User: What is the target, and where does the binder sit on it?

Target sequence: MTDDDVMMHRCEALGREAAAKGEAPVGAVIVQNGIIISEAQEASKSKQDITCHAEIEAIRLATQKLHNRILSDCELYTTHEPCVMCSYVIRFHRIRRVVYKNASEYLGGDTSSMPVLTTGEVPAHWSKPPVVERWDDAGG

Starting binder sequence: SEEEQLEELAEAFIDRFRDFVRENSGGGDSDFEEEEEVVQAFKAALAAMVNFSKDSSSSDVIEDFKAILRFFAKRFKGSGSPLLALLLAL

This is the structural model for those sequences.
Amino acid sequence: MTDDDVMMHRCEALGREAAAKGEAPVGAVIVQNGIIISEAQEASKSKQDITCHAEIEAIRLATQKLHNRILSDCELYTTHEPCVMCSYVIRFHRIRRVVYKNASEYLGGDTSSMPVLTTGEVPAHWSKPPVVERWDDAGG
Amino acid sequence: SEEEQLEELAEAFIDRFRDFVRENSGGGDSDFEEEEEVVQAFKAALAAMVNFSKDSSSSDVIEDFKAILRFFAKRFKGSGSPLLALLLAL
Repeated sequence: MTDDDVMMHRCEALGREAAAKGEAPVGAVIVQNGIIISEAQEASKSKQDITCHAEIEAIRLATQKLHNRILSDCELYTTHEPCVMCSYVIRFHRIRRVVYKNASEYLGGDTSSMPVLTTGEVPAHWSKPPVVERWDDAGG
Repeated sequence: SEEEQLEELAEAFIDRFRDFVRENSGGGDSDFEEEEEVVQAFKAALAAMVNFSKDSSSSDVIEDFKAILRFFAKRFKGSGSPLLALLLAL
């Protein structure tokens, strides 16, 4: 079992917990140097705030824990392809690598016609896009 | 405040975008539903921008807003003149 497998299985567990509470089944973790520094679940319904996707919650916790808004040595794992909103936040915080399992059906930031997560067509003050990988369970 | 100005611009853009879709659709309800999902994605992206840009420079925030607007404008049949006019006004 690879490190990516361990991290994604943790995201999946968080997503199941979110679903049990009536949220979308999304979980995310932020990893620095192989260590999980934050974990989060989808909370947009319970907090009545559309910015409270699992990815953004994990980023908020990571910036608080590290006392740093720049997460350029961090990796984000999430059960679901980041949407346009989350893609903007990921790039805002300069996360170096994103791993997701399930592609978005419609407006994903990697696979859709609006690839905010990966595009180089951005203002000059944006960093380079993260490395983006889709996790392939069951051996690939 | 800068946050209030961005929210007002976002609402103005959304209103004009919905008008543009109504004026340029063939009357198909499925086209309107797909456009509404894109409007919700745009609103979500702007909400995140407002939330996370509080310590950013004003010029960086405006450039980010314009970049997001361009992504949405390019998505819809090139930039119809109402959408282009809104972008240029910023």

Reply: The target is a tRNA(adenine(34)) deaminase from the Bacteroidota/Chlorobiota group. Its site combines helical residues, including Met85, Tyr88 and Phe92, with loops around Ile50, Tyr106 and Trp126. The 90-residue minibinder meets it mainly through helices 2 and 3. All structures and outcomes here are computed, not measured in an assay.

User: The first trial is Leu9Ile, in binder helix 1, where leucine makes no lasting target contact. True or false: this would impair recognition?

Reply: False; recognition is predicted to improve. Isoleucine also stays off the target, so the contacts don't explain the gain. This design becomes the template, the best so far, on which further substitutions are made.

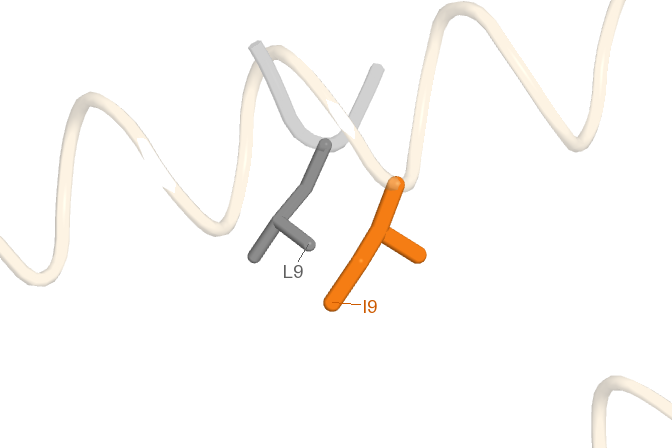
Leu9Ile has no target residue near enough to draw; close-ups show old side chains in gray, new ones in orange and target residues in blue. The close-ups each come from a single predicted structure, whose polar contacts are dashed; the discussion ignores those that don't recur across predictions.

User: In binder helix 2, Val38 rests against target Tyr106 and Asn51 hydrogen-bonds to target Arg60. What are Val38Trp and Asn51Asp likely to do to binding?

Reply: They are expected to diminish it, so the template stays. Asp51 forms a salt bridge with Arg60, but Trp38 only grazes target Tyr106, Leu107 and Met114. The large ring may fit less snugly than valine, though either substitution could be responsible.

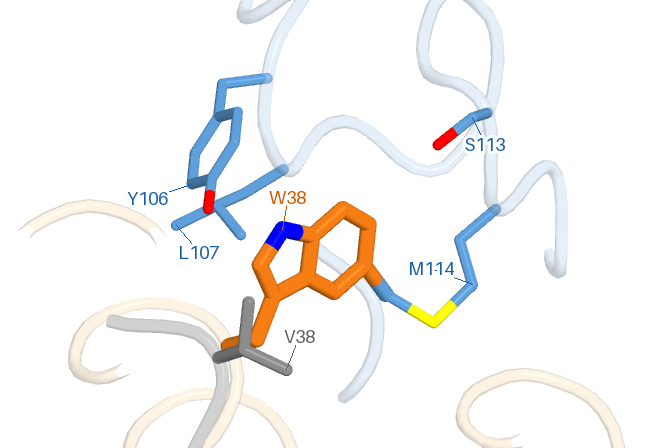
Val38Trp beside target Tyr106, Leu107, Ser113 and Met114.

User: Binder loop residue Ser56 brushes target Phe92, while Asp64 in helix 3 hydrogen-bonds to target Tyr88, His125 and Trp126. Explain briefly how Ser56Ile with Asp64Ile changes binding.

Reply: The pair severely erodes predicted binding, and the binder can no longer be placed reliably. Isoleucine's side chain cannot accept aspartate's hydrogen bonds, a plausible cause, although this trial doesn't separate the substitutions.

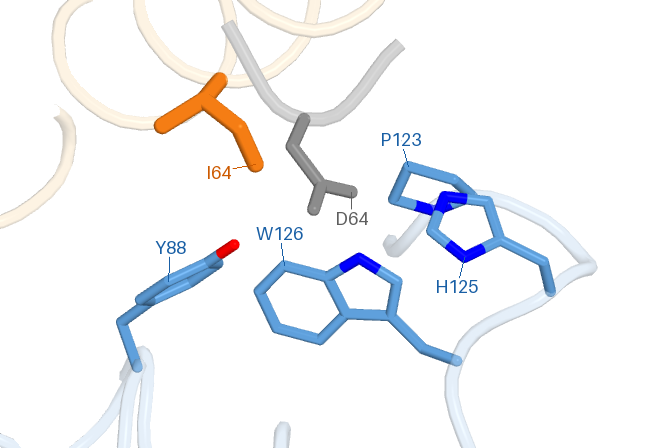
Asp64Ile, overlaid on the template's pose, with target Tyr88, Pro123, His125 and Trp126.

User: Binder Glu34 in helix 2 and Arg75 in a loop both lie against target Tyr106, and Glu34 also hydrogen-bonds to it. Is binding better after Glu34Arg and Arg75Pro, or not?

Reply: Better, the prediction says, and both enter the template. Arg34 stays against Tyr106 and forms a salt bridge with target Glu105, while Pro75 skims target Ser113 and Met114. Replacing a negative charge with a positive one near Glu105 may help, but proline could contribute too.

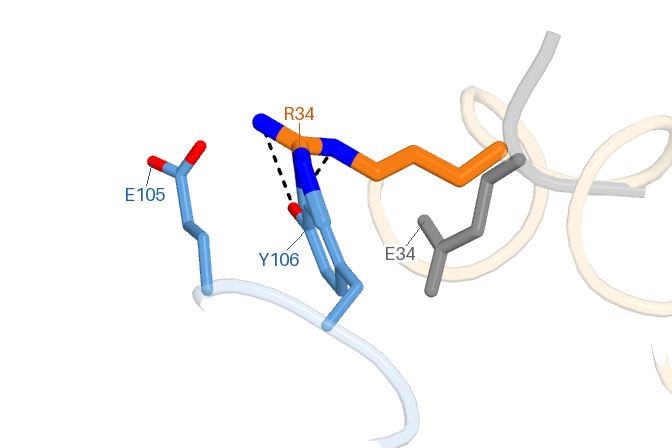
Glu34Arg with target Glu105 and Tyr106.

User: In binder helix 3, Asp60 contacts target His125 and Ala67 contacts target Pro123. After Asp60His and Ala67Trp, how well does this binder bind?

Reply: Far less well, by prediction. His60 still meets His125. Trp67 touches target Thr119, Glu121, Val122, Pro123 and Trp126 and hydrogen-bonds to the Glu121 backbone, while binder Glu63 shifts from Pro123 to His125. The added contacts don't explain the loss, though the bulk might disturb how the helix sits.

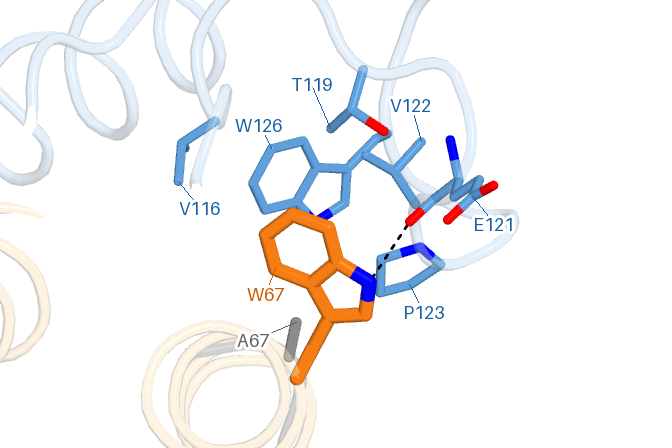
Ala67Trp among target Thr119, Glu121, Val122, Pro123 and Trp126.

User: The template's Asp60 lies against target His125, and its Glu63 against target Pro123. True or false: Asp60Asn with Glu63Met would impair recognition?

Reply: True, predicted recognition is impaired. Asn60 keeps its contact, Met63 touches both target residues, and binder Asp55 gains a salt bridge with target Arg69. Each substitution removes a negative charge, so this target loop may prefer acidic neighbours.

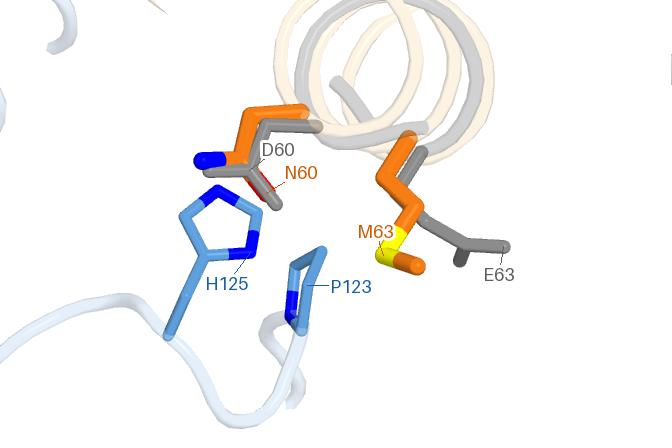
Glu63Met and Asp60Asn with target Pro123 and His125.

User: Binder Arg34 pairs with target Glu105 and leans on Tyr106; binder Glu37 lightly touches target Tyr106 and Leu107. What are Arg34Ala and Glu37Asp likely to do?

Reply: Diminish binding, according to the prediction. Ala34 has no persistent target contact, and the shorter Asp37 only grazes Leu107. That fits a useful role for arginine's reach and charge, without isolating it.

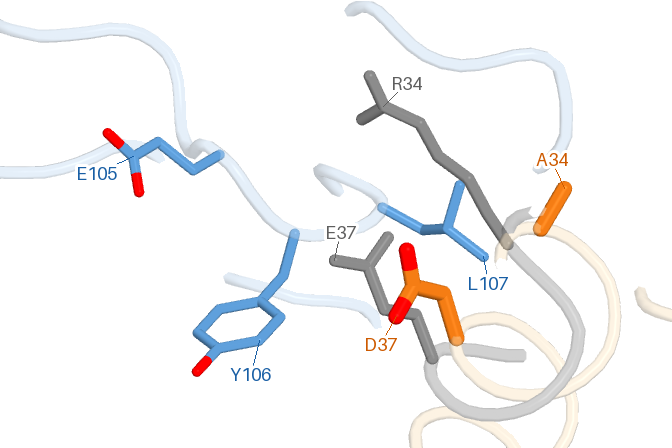
Arg34Ala and Glu37Asp near target Glu105, Tyr106 and Leu107.

User: Phe17 in binder helix 1 has no regular target partner, and Ala47 in helix 2 just reaches target Ile50 and Thr51. How do Phe17Tyr and Ala47Lys change binding?

Reply: They boost predicted binding, and both join the template. Lys47 forms a salt bridge with target Asp49 and lies along Thr51, although binder Asn51 loses its hydrogen bond to target Arg60. The new charge pair is a plausible reason, but Tyr17, still off the interface, could act indirectly.

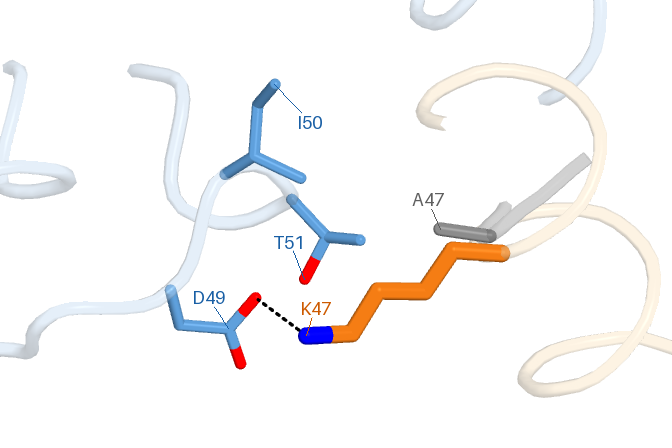
Ala47Lys with target Asp49, Ile50 and Thr51.

User: Binder loop residue Asp55 has no stable target contact in this template. Is binding better after Asp55Leu, or not?

Reply: No, it is predicted to be worse. Leu55 rests against target Arg69, with a backbone hydrogen bond, and binder Lys47 gains contact with target Ile50. These gains don't explain the decline; perhaps an acid suits the surroundings of Arg69 better than a hydrophobic group.

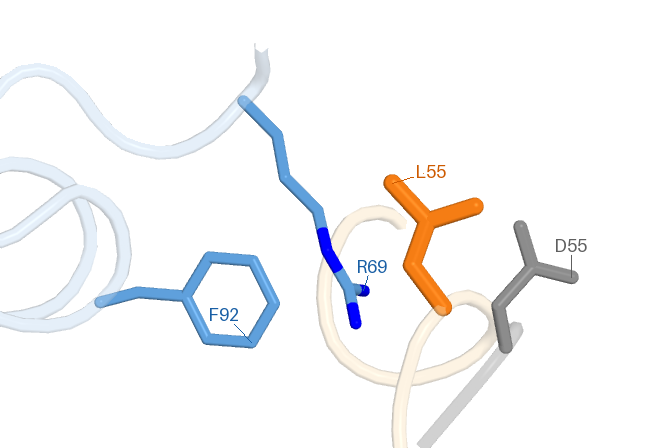
Asp55Leu near target Arg69 and Phe92.

User: Binder Ala67 sits against target Pro123. After Ala67Trp alone, how well does the binder bind?

Reply: Much less well than before, as modelled. Trp67 reaches target Val116, Val122, Pro123 and Trp126, again hydrogen-bonding to the Glu121 backbone. Tryptophan alone is therefore enough for a large loss. A small side chain probably lets helix 3 settle against this loop in a way extra contacts cannot replace.

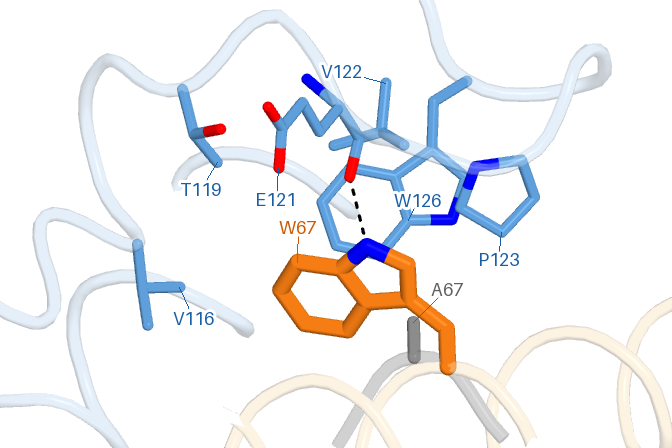
Ala67Trp with target Val116, Glu121, Val122, Pro123 and Trp126.

User: Met49 in binder helix 2 presses against target Tyr88. True or false: Met49Arg would impair recognition?

Reply: True, and the predicted loss is large, with no dependable arrangement of the complex. Flexible, nonpolar methionine suits an aromatic neighbour, whereas arginine may bring a charge into a place where nothing balances it.

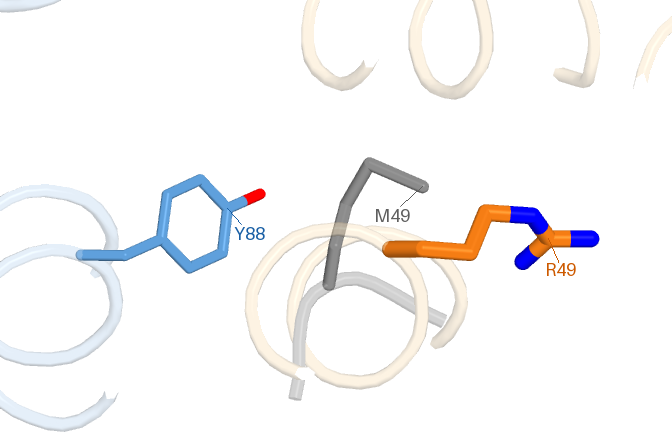
Met49Arg, overlaid on the template's pose, beside target Tyr88.

User: Phe52 in binder helix 2 nestles among target Ile56, Arg60, Val89, Phe92 and His93, and binder Asp60 meets target His125. What is the likely effect of Phe52Leu with Asp60His?

Reply: Weaker predicted binding. His60 stays against His125, but Leu52 touches only target Tyr88 and Phe92. Leucine seems unable to fill the space the aromatic ring occupies, though Asp60His could also account for the loss.

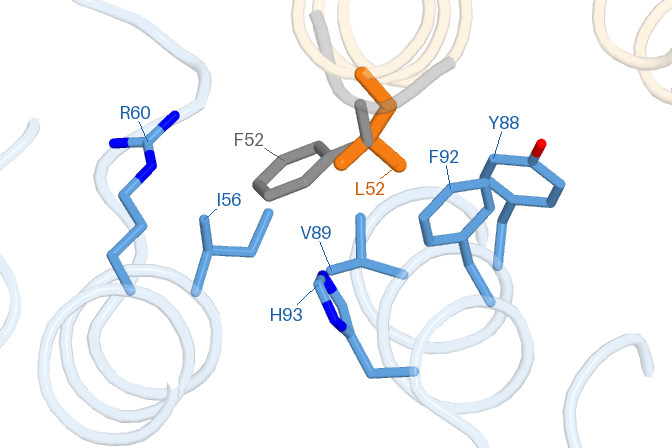
Phe52Leu among target Ile56, Arg60, Tyr88, Val89, Phe92 and His93.

User: The current template still has Asp60 against target His125 and Ala67 against target Pro123. Explain briefly how Asp60His with Ala67Trp changes binding in this background.

Reply: It sharply erodes computed binding again. His60 now hydrogen-bonds to His125, Trp67 spreads over the loop around Pro123, and binder Phe71 trades target Thr119 for Met114. That shift is consistent with tryptophan disturbing the neighbouring packing.

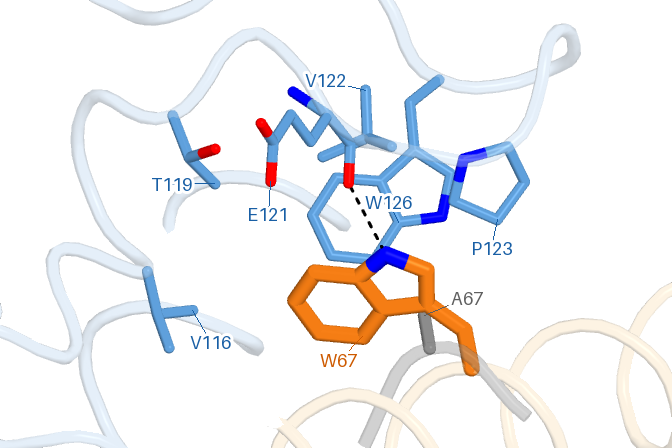
Ala67Trp beside target Val116, Thr119, Val122, Pro123 and Trp126.

User: Binder Ser56 skims target Phe92, and binder Ala67 touches target Pro123. Is binding better after Ser56Asp with Ala67Trp, or not?

Reply: No, it is predicted to be far worse, and the binder's placement is too uncertain to read contacts from. Tryptophan's effect alone could explain this, so little can be inferred about Asp56.

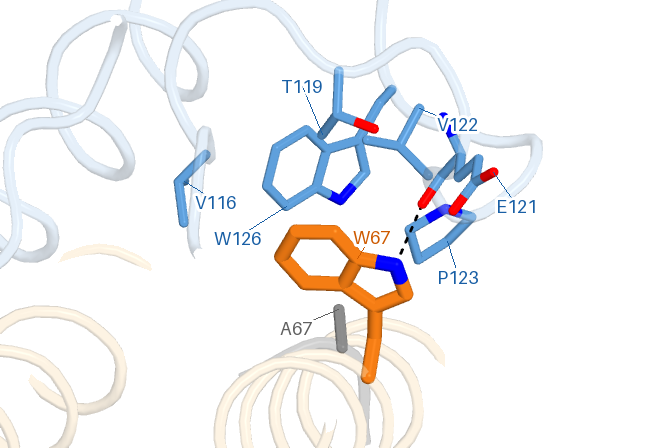
Ala67Trp with target Val116, Thr119, Glu121, Val122, Pro123 and Trp126.

User: Binder Asp60 rests on target His125. After Asp60His alone, how well does the binder bind?

Reply: It is expected to bind far less well. His60 keeps the contact and adds a hydrogen bond, while binder Glu63 leaves target Pro123 to hydrogen-bond with His125. Aspartate's charge or compact shape may matter more than those bonds. This also makes it harder to blame Leu52 for the earlier loss.

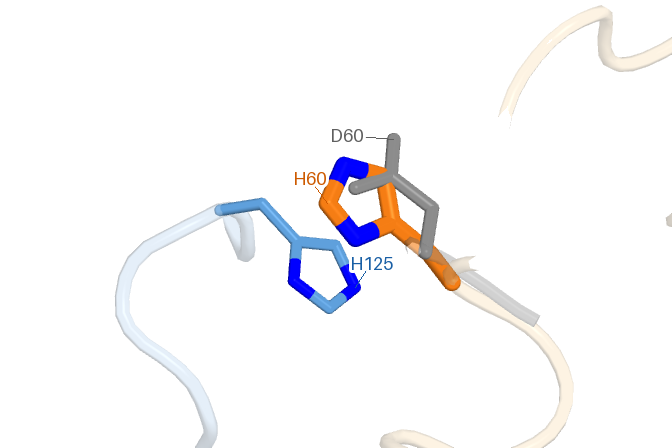
Asp60His beside target His125.

User: Ala41 in binder helix 2 makes glancing contact with target Leu107. True or false: Ala41Ser would impair recognition?

Reply: False; predicted recognition stays about steady, and the template keeps alanine. Ser41 only brushes target Val84 and Leu107, suggesting there is room for a small hydroxyl but little for it to do.

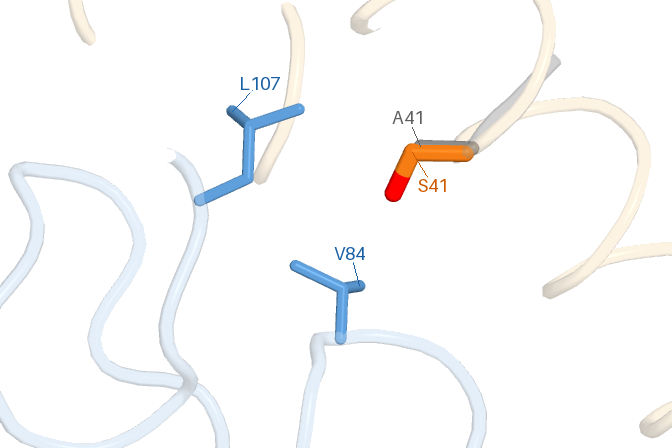
Ala41Ser near target Val84 and Leu107.

User: Binder Asp64 lies against target Tyr88 and Trp126, hydrogen-bonding to both and to His125. What is Asp64Val likely to do to binding?

Reply: Greatly diminish it in the prediction, which yields no trustworthy binding geometry. Valine, like isoleucine, has no side-chain oxygen to accept hydrogen bonds. With no accompanying substitution, this points more directly to the polar network as an anchor.

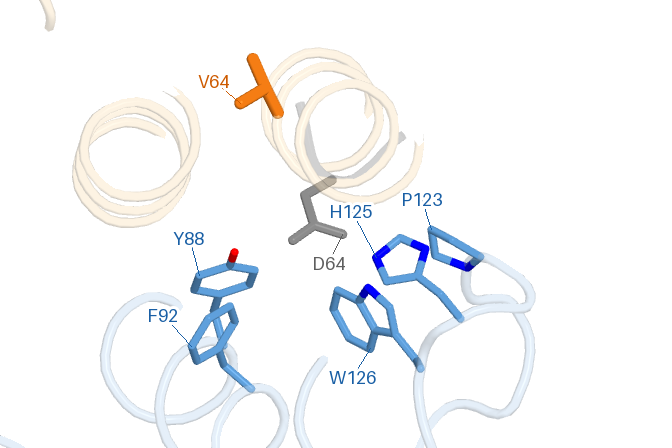
Asp64Val, overlaid on the template's pose, with target Tyr88, Phe92, Pro123, His125 and Trp126.

User: Ala44 in binder helix 2 tucks against target Ile50 and Met85. How does Ala44Phe change binding?

Reply: It drastically erodes modelled binding, leaving the binder's position unresolved. Alanine's methyl group appears to suit a close approach to these nonpolar residues, where a phenyl ring would probably push the surfaces apart.

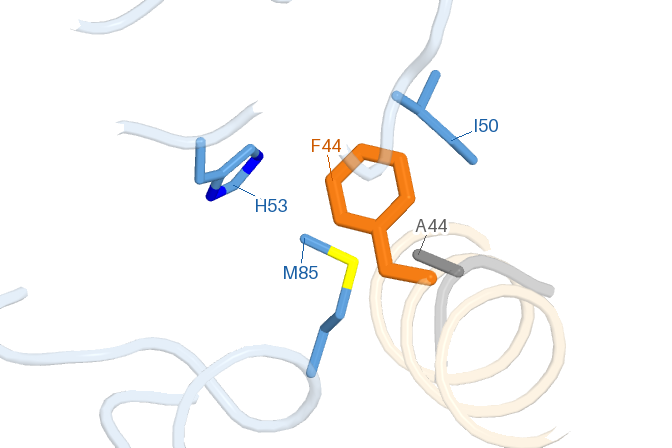
Ala44Phe with target Ile50, His53 and Met85.

User: Binder Asn51 now only grazes target Thr51 and Arg60, while binder Asp60 contacts target His125. After Asn51Gly and Asp60Gly, how well does the binder bind?

Reply: Far less well, by prediction, and no convincing complex emerges. Glycine removes both side chains and tends to destabilize helices, so lost contacts, looser helices or both could be responsible.

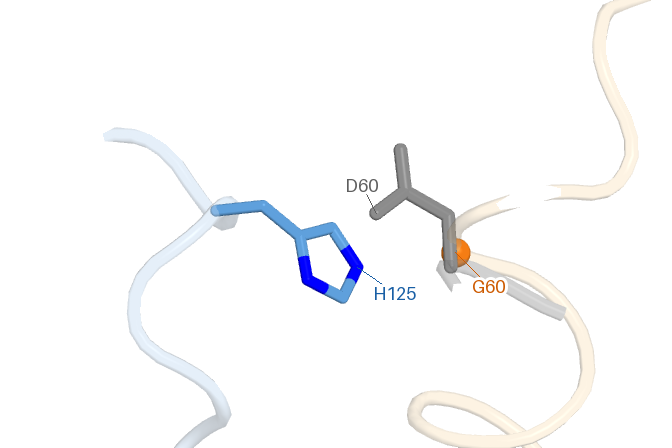
Asp60Gly beside target His125.

User: Which design is best overall?

Reply: The template carrying Leu9Ile, Phe17Tyr, Glu34Arg, Ala47Lys and Arg75Pro. Its predicted binding is far better than the starting design's, and its interface is modelled with confidence.

Its sequence: SEEEQLEEIAEAFIDRYRDFVRENSGGGDSDFEREEEVVQAFKAALKAMVNFSKDSSSSDVIEDFKAILRFFAKPFKGSGSPLLALLLAL

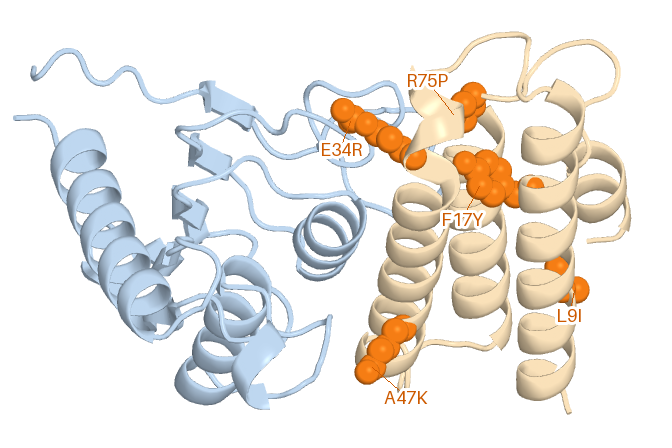
The whole final complex, with the target pale blue, the binder pale orange and side chains that differ from the start as orange spheres.

User: What does this target want from a binder?

Reply: On binder helix 2, the predictions favor nonpolar side chains of matching size: small Ala44 against target Ile50 and Met85, Met49 against target Tyr88 and, less certainly, aromatic Phe52 beside target Val89 and Phe92. On helix 3, they favor Asp64 hydrogen-bonding to target Tyr88, His125 and Trp126, Asp60 beside His125, and small Ala67 against target Pro123. Binder Phe71 and Phe72 add hydrophobic contacts, though neither is varied.

Positive side chains near target acids also appear favored: Lys47 by target Asp49, and Arg34 near target Glu105. Neither is tested alone, and in the final complex Arg34 retains only its contact with target Tyr106.

The predictions argue against bulky rings at binder positions 44 and 67, arginine at 49, leucine at 55, histidine at 60 and hydrophobic side chains at 64, even where a substitution adds contacts.